Designing a nanobody against the molybdopterin synthase sulfur carrier subunit

The target is the sulfur carrier subunit of molybdopterin synthase from a Euryarchaeota archaeon, a small protein of the kind that delivers sulfur during molybdenum cofactor synthesis.

Target sequence: MGEDSEYHRAIKVKLLLFGSIAEIFGRKNLEVAVEYGTTVNQLISRFHLSDKILSGIKIAVEGQIIDDLDIQLRDSSEIALMPPFSGG

The site spans two stretches of the target. One runs from helical E23, I24 and F25 through a loop at G26 and R27 into a strand from N29 to V32. The other comprises helical R46 and F47, the loop from H48 to S50, and helical I53.

The binder is a 120-residue nanobody, numbered sequentially along its chain rather than by an antibody scheme.

Starting sequence: EVQLVESGGGLVQAGGSLRLSCAASGFTVSNALNYWYRQAPGKEREWVAAIYAGGITKYADSVKGRFTISRDNSKNTVYLQMNSLKPEDTAVYYCNVYLFTESNIAEEYWGQGTQVTVSS

Modelled complex:
């Protein structure tokens, strides 16, 4: 899994990365090309983050916290990955 | 241009150890997400270990306590130290990377693999 997109219907999405998640990626944001129809869950799964990292993570799409990770991404969507609020 | 070259595979008896190397060129390993995968004959490729840009490591349950992923930034190389090897560890081992362009675009690359064979 996890190919660079060569799909004619590829879309680009932007990940905004906060706290410990930004440390894992080494950056505060990135763009990734995905096929039209890709879900939030499928996008996140590409990076093989451990359950420990994902535990309590909050995900926002276009600024709104979501619970349903099976929603489909749209072109130019911004997805924020936020660690649990714990003060540190 | 990006290249990943695995080495260090070979034939080893059960209980033995091997150290795999993934020499990288065309990017800096400390700024990437680095992974080891393996694929046994007739099976799907499976994830083994990760070392993230910040240096945090993670392991598949099947290798925890036996395998250690590490990197040497001065040699731009990622390692997989494999101890207490079992016949079930027999596979082609691949290094894999997500690297990021100056525009923060994620790109994925794979090495060609190195064979590890563990005899009983």
């Amino acid at each position: 899994m996890g190919e660079d997109s060569e799909y004619h219907r590829a879309i680009k999405v932007k990940l905004l990365l906060f706290g410990s998640i930004a440390e894992i990626f080494g950056r505060k944001n990135l763009e990734v090309a995905v096929e039209y129809g890709t879900t939030v869950n499928q996008l996140i799964s590409r990076f093989h983050l451990s359950d420990k990292i994902l535990s309590g993570i909050k995900i926002a799409v276009e600024g709104q916290i979501i619970d349903d990770l099976d929603i489909q991404l749209r072109d130019s969507s911004e997805i924020a990955l936020m660690p649990p609020f714990s003060g540190g | 241009e990006v290249q990943l070259v695995e080495s260090g595979g070979g034939l080893v008896q059960a209980g033995g150890s091997l150290r795999l190397s993934c020499a990288a060129s065309g990017f800096t390993v400390s700024n990437a997400l680095n992974y080891w995968y393996r694929q046994a004959p007739g099976k799907e490729r499976e994830w083994v270990a990760a070392i993230y840009a910040g240096g945090i490591t993670k392991y598949a349950d099947s290798v925890k306590g036996r395998f250690t992923i590490s990197r040497d930034n001065s040699k731009n190389t990622v390692y997989l130290q494999m101890n207490s090897l079992k016949p079930e560890d027999t596979a082609v081992y691949y290094c894999n990377v997500y690297l990021f362009t100056e525009s923060n675009i994620a790109e994925e690359y794979w090495g060609q693999g190195t064979q590890v064979t563990v005899s009983s």

At the outset, the binder's CDR1 and nearby framework meet target F25, F47 and H48. CDR2 lies against target I24 and the H48 loop, while CDR3 reaches target R27, the strand and F47. Each step tests an edit to the binder against the reference, meaning the best design at that point. Nothing here was measured in a lab: every structure and outcome is a computed prediction.

1. F100I is predicted to impair binding. In the reference, this CDR3 phenylalanine rests against target R27 and L30, and with isoleucine the complex cannot be modelled reliably. Both side chains are hydrophobic, so greasiness alone seems insufficient. A flat ring may cover the leucine and the long arginine side chain in a way that a shorter, branched one cannot. The edit is dropped.

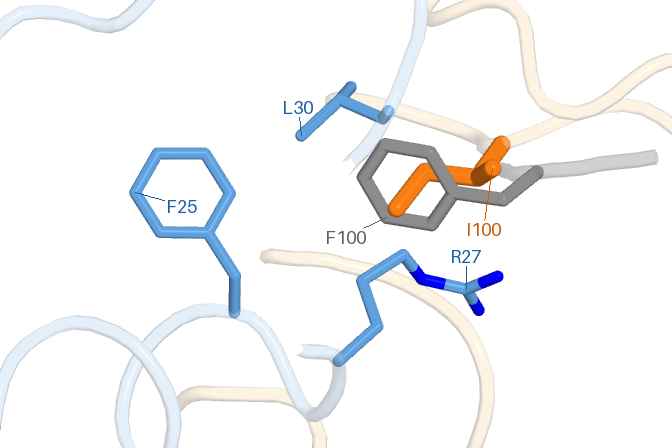
F100I beside target F25, R27 and L30, with the old side chain in gray, the new one in orange and target residues in blue. These views use one predicted model apiece and draw its polar contacts as dashes; the text counts only contacts that most of the models share.

2. E107Y is predicted to improve binding. Neither glutamate nor tyrosine at this CDR3 position keeps a consistent contact with the target. Elsewhere, binder N104 settles against target N29, while binder K58 leaves target S50. The effect may be indirect, through loop shape or the removal of a negative charge, but the contacts do not settle the matter. The E107Y design becomes the reference.

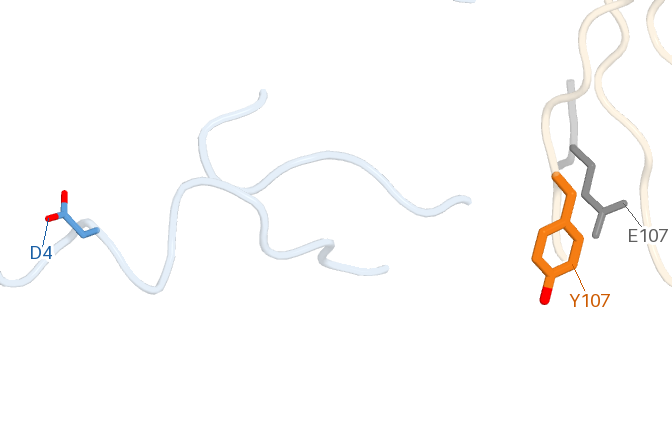
E107Y shown with target D4.

3. N104D is predicted to impair binding severely. The CDR3 asparagine hydrogen-bonds to target R27 and N29, including the N29 backbone, and pairs its own backbone with that of target E31. Aspartate keeps the backbone pairing, forms a salt bridge with R27 and touches target L30, but loses N29. An amide can both donate and accept hydrogen bonds, whereas a carboxylate only accepts, and the salt bridge apparently cannot make up the difference. Asparagine stays.

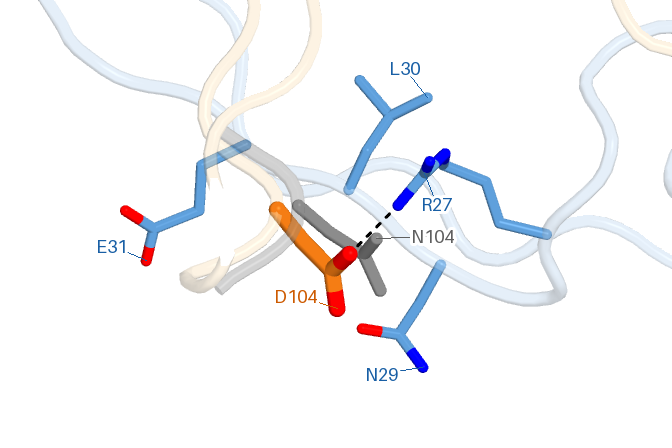
N104D among target R27, N29, L30 and E31.

4. G54S leaves predicted binding essentially unchanged. The CDR2 glycine only grazes target E23 and I24, whereas serine leans on I24 and makes a backbone hydrogen bond with it. Binder K58 also picks up hydrogen bonds to the backbone of target H48 and L49. Added contacts do not automatically mean a better design, and the reference keeps its glycine.

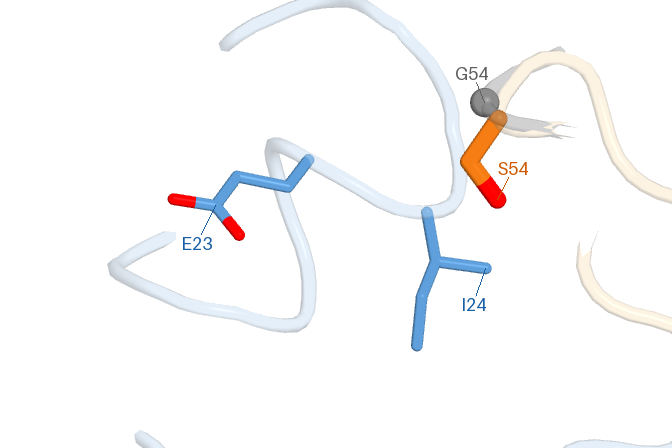
G54S next to target E23 and I24.

5. With N31D, the model predicts impaired binding. This CDR1 residue uses its backbone to hydrogen-bond to target R27, and as aspartate it merely brushes that arginine. Binder K58 gains contact with target S50, and binder N104 with target L30, without rescuing the result. The lost hydrogen bond is a plausible cause, and placing an acid near R27 produces no salt bridge here. The edit is discarded.

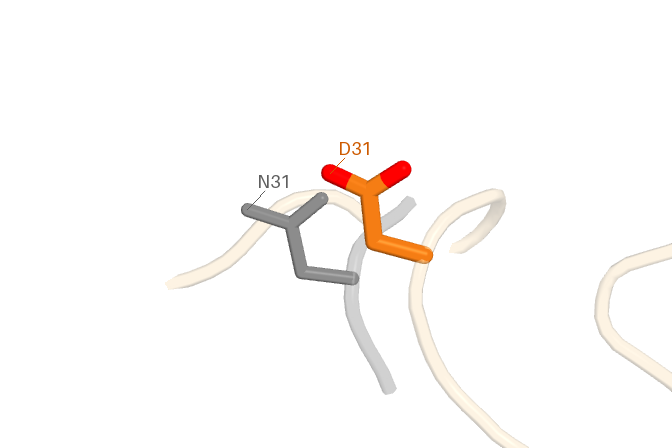
N31D, with no target residue near enough to be drawn.

6. N104S is predicted to impair binding sharply, and no dependable arrangement of the two proteins emerges. Serine is polar but shorter than asparagine, so it probably cannot span target R27 and N29. Taken with the aspartate result, this suggests that the position needs both the reach and the hydrogen-bonding pattern of the amide. The reference is unchanged.

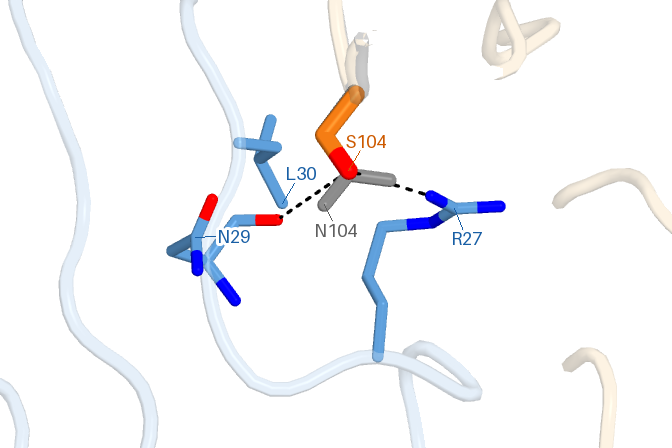
N104S with target R27, N29 and L30.

7. For Y52W, the prediction is a large impairment of binding. The CDR2 tyrosine lies against target I24 and hydrogen-bonds to the backbone of target F47. With tryptophan the model cannot place the binder with any certainty. The larger double ring may simply not fit between the two stretches of the site. Tyrosine is retained.

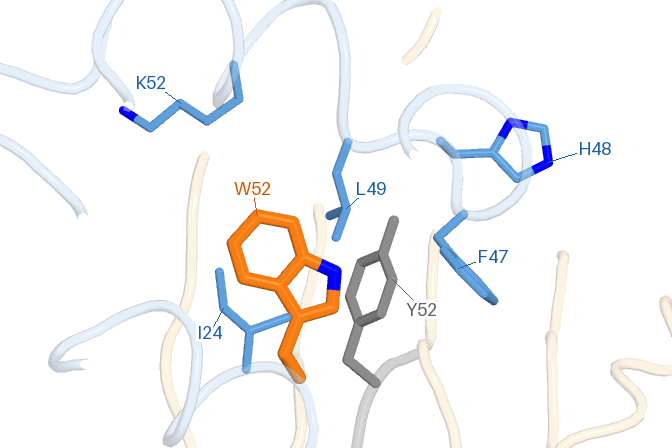
Y52W near target I24, F47, H48, L49 and K52.

8. Y35E makes no appreciable difference to predicted binding. The CDR1 tyrosine touches target F47 and H48 and hydrogen-bonds to the F47 backbone, while glutamate concentrates on H48, touching it and hydrogen-bonding to it. Binder W47 and K58 also gain hydrogen bonds to H48, and the backbone bond to target I24 passes from binder A53 to G54. Meanwhile binder L33 loses target F25, and binder N104 loses its bond to the target N29 backbone. Gains and losses seem to cancel, and the edit is not adopted.

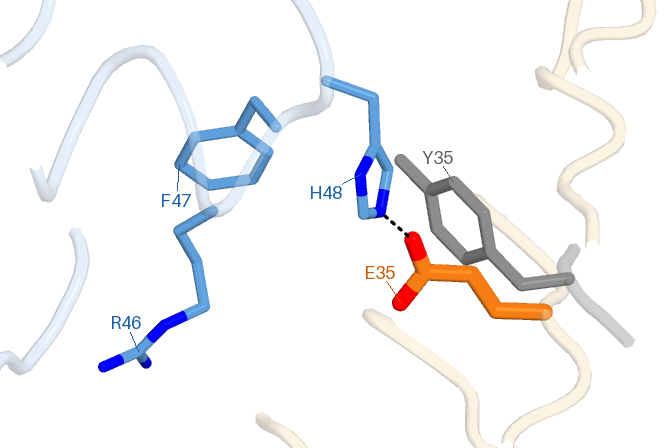
Y35E beside target R46, F47 and H48.

9. T101N is predicted to impair binding. Neither residue at this CDR3 position stays in touch with the target, so the contacts offer no explanation. One possibility is that the branched threonine helps shape the loop that presents binder F100 and N104. Threonine remains.

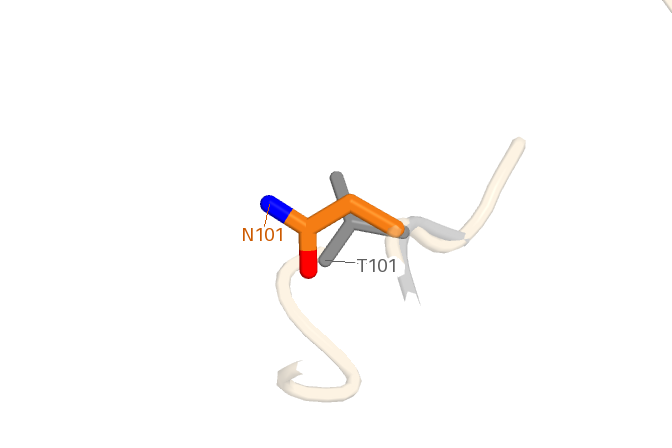
T101N, with no target residue close enough to appear.

10. F100Y is predicted to impair binding heavily. Where phenylalanine sits against target R27 and L30, tyrosine yields no trustworthy model of the complex. The only addition is a hydroxyl at the tip of the ring, which may lack room or a hydrogen-bonding partner. Being aromatic is evidently not enough for this spot, and the edit is set aside.

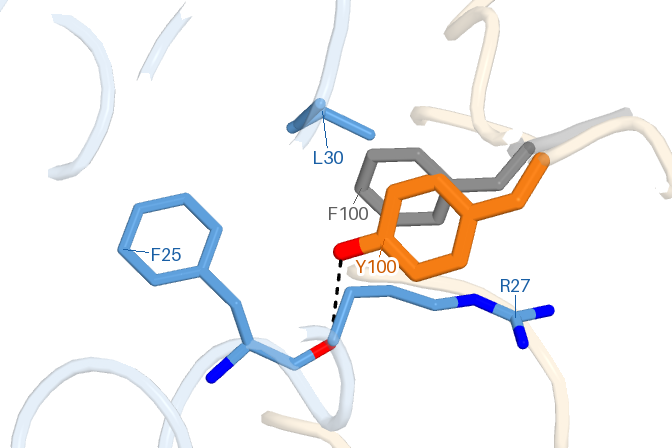
F100Y against target F25, R27 and L30.

11. Y98R brings a large predicted impairment of binding. The CDR3 tyrosine contacts target F47, one aromatic side chain against another, and with arginine the binder's position becomes uncertain. A flexible, charged side chain is probably a poor partner for that phenylalanine, and it might also be repelled by nearby target R46. The reference stands.

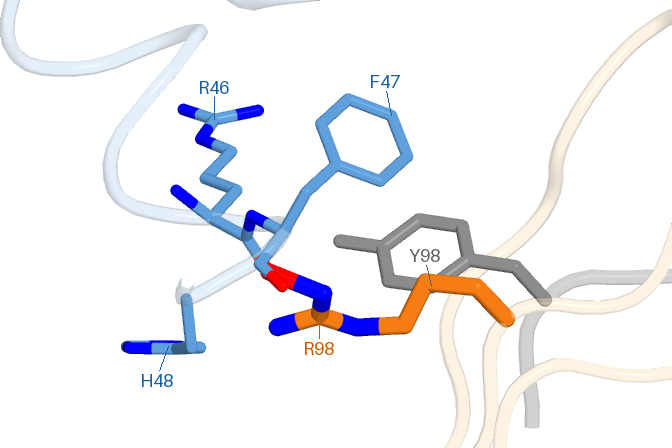
Y98R with target R46, F47 and H48.

12. F100P is predicted to impair binding greatly, leaving no reliable picture of the interface. Proline removes the ring that meets target R27 and L30, and it also constrains the CDR3 backbone. Isoleucine, tyrosine and proline all fall short, which points to a close fit for phenylalanine in particular. F100 is kept.

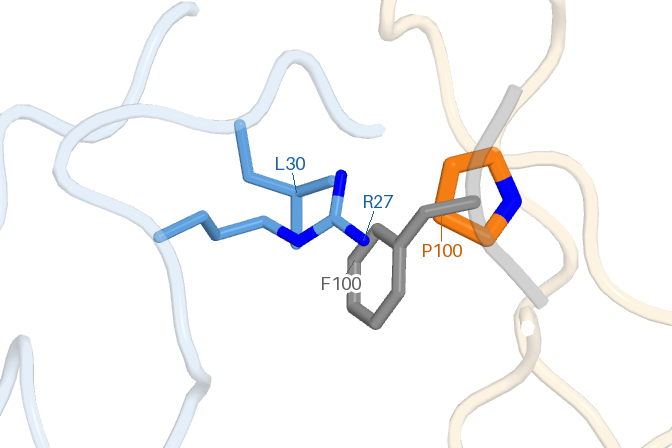
F100P near target R27 and L30.

13. With Y52T, binding is predicted to be strongly impaired, and the model finds no convincing way to seat the binder. Threonine has a hydroxyl, but it is likely too short to cover target I24 or reach the target F47 backbone as tyrosine does. Since tryptophan also fares badly, the space seems suited to a side chain of intermediate size. The edit is not kept.

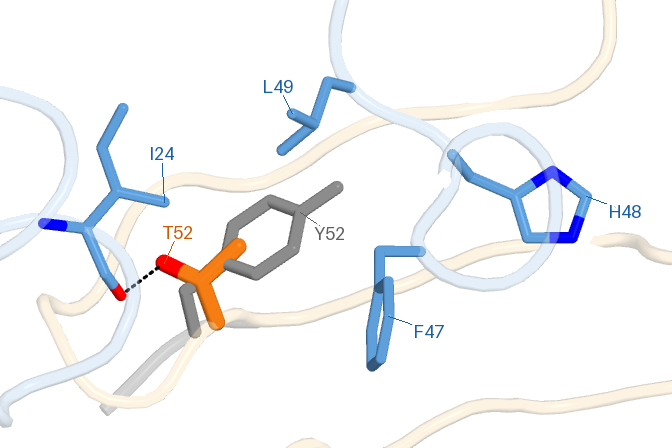
Y52T among target I24, F47, H48 and L49.

14. Y98G is predicted to impair binding markedly. Glycine removes the side chain that meets target F47 and makes the backbone more flexible, and the resulting complex is too uncertain to interpret. Together with the arginine result, this suggests that F47 needs a substantial, uncharged surface opposite it. Y98 stays in place.

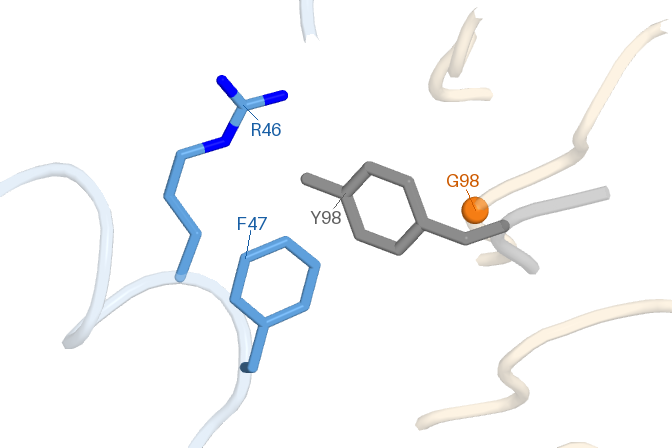
Y98G beside target R46 and F47.

15. A53V is predicted to improve binding. The CDR2 alanine contributes a backbone hydrogen bond to target I24. Valine preserves it and adds contact with target F25 and G26, where the helix gives way to the loop. Its extra methyl groups probably fill a little unused space without disturbing the backbone. The edit joins E107Y in the reference.

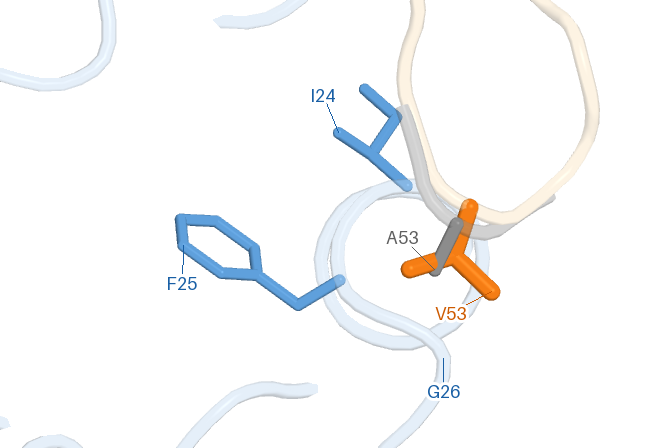
A53V with target I24, F25 and G26.

16. For K58N, the prediction is improved binding. In the current reference this CDR2 lysine touches target S50. Asparagine holds that contact and adds a hydrogen bond to the backbone of target H48. The lysine also lay near the like-charged target K52 in the starting design, so a neutral amide may both relieve repulsion and anchor the loop. The reference now carries E107Y + A53V + K58N.

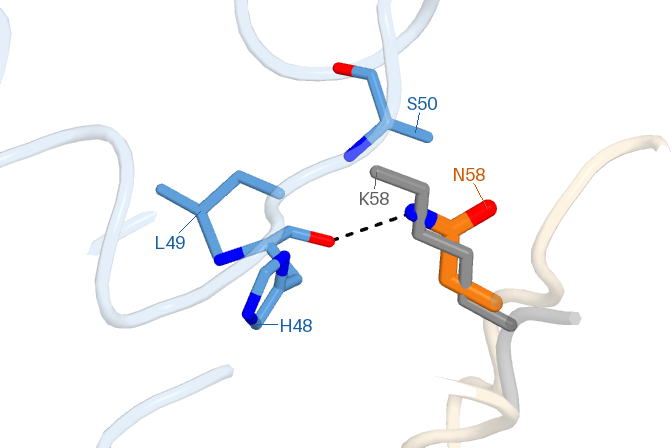
K58N alongside target H48, L49 and S50.

17. I105L has little or no effect on predicted binding. The CDR3 isoleucine makes only glancing contact with target E31, whereas leucine rests against both E31 and target K12, and binder N104 gains contact with target L30. Lying against charged surface residues presumably offers a hydrophobic side chain little reward. Isoleucine is retained.

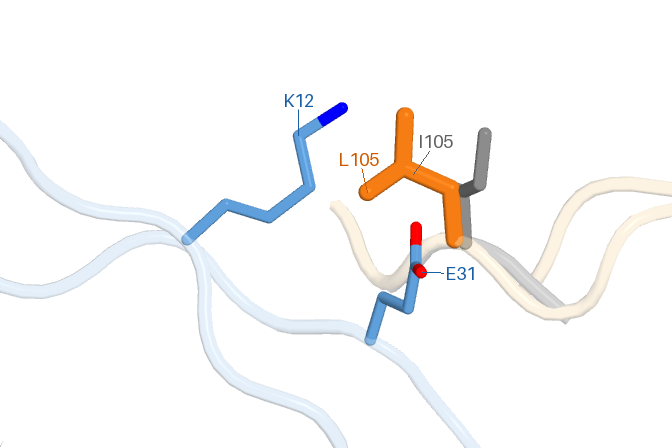
I105L next to target K12 and E31.

18. A106F is predicted to impair binding substantially. The CDR3 alanine pairs its backbone with target E31 and nestles against target V32. Phenylalanine keeps these contacts and reaches target F47, but binder Y52 loses its hydrogen bond to the F47 backbone. That lost bond may be only a symptom, with the real cost coming from a bulky ring crowding F47 and straining the fit. Alanine stays.

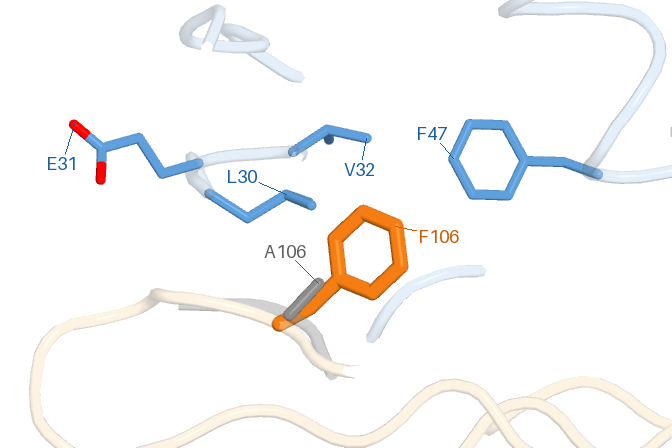
A106F among target L30, E31, V32 and F47.

19. Y52F leaves predicted binding about where it was. In the current reference, tyrosine touches target I24 and L49 and hydrogen-bonds to the backbone of target F47 and H48. Phenylalanine keeps the nonpolar contacts and gives up the hydrogen bonds. Set beside the tryptophan and threonine results, this implies that the six-membered ring matters much more than its hydroxyl. The reference keeps tyrosine.

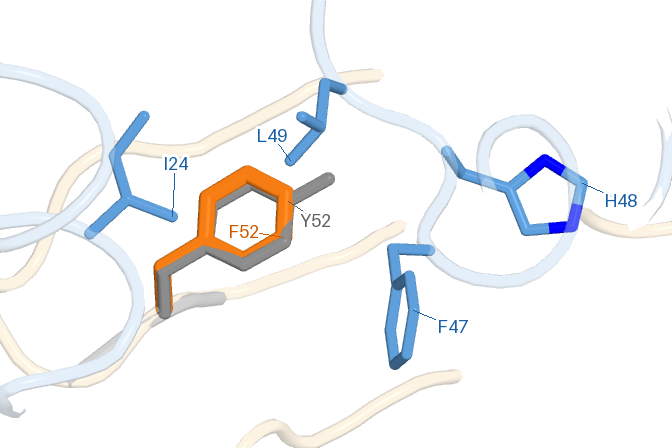
Y52F with target I24, F47, H48 and L49.

The best design overall is A53V + K58N + E107Y. It is predicted to bind far better than the starting nanobody, and its interface is modelled with confidence.

Final sequence: EVQLVESGGGLVQAGGSLRLSCAASGFTVSNALNYWYRQAPGKEREWVAAIYVGGITNYADSVKGRFTISRDNSKNTVYLQMNSLKPEDTAVYYCNVYLFTESNIAYEYWGQGTQVTVSS

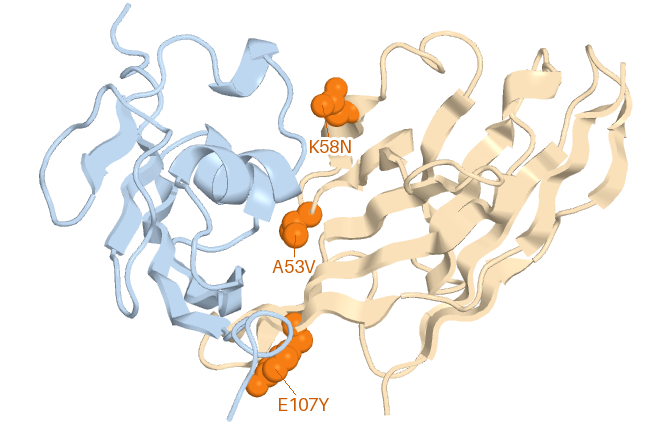
The final complex, with the target in pale blue, the binder in pale orange and the side chains that differ from the start as orange spheres.

Along the target's R27 loop and strand, the predictions favor a precisely fitted CDR3. That means phenylalanine at binder 100 against target R27 and L30, asparagine at 104 for target R27 and N29, and a small residue at 106 beside target V32. The backbones of 104 and 106 pair with target E31. Threonine is favored over asparagine at binder 101, and tyrosine over glutamate at 107, though neither position makes a lasting contact.

Around target F47 and H48, the predictions favor tyrosine at binder 98 and a neutral amide at 58, supported by binder L33, Y35, Y37 and W47. Near target I24 to G26, they favor tyrosine or phenylalanine at binder 52 and valine at 53. The edits Y35E, G54S and I105L are tolerated without predicted gain.

The predictions argue against aspartate at binder 31 or 104, even with target R27 nearby, and against extra bulk at 52, 100 or 106. They also disfavor shortening 104 or giving up the aromatic rings at 52, 98 and 100. At the interface, what they reward is a modest change that adds a well-fitted contact and leaves those anchors in place.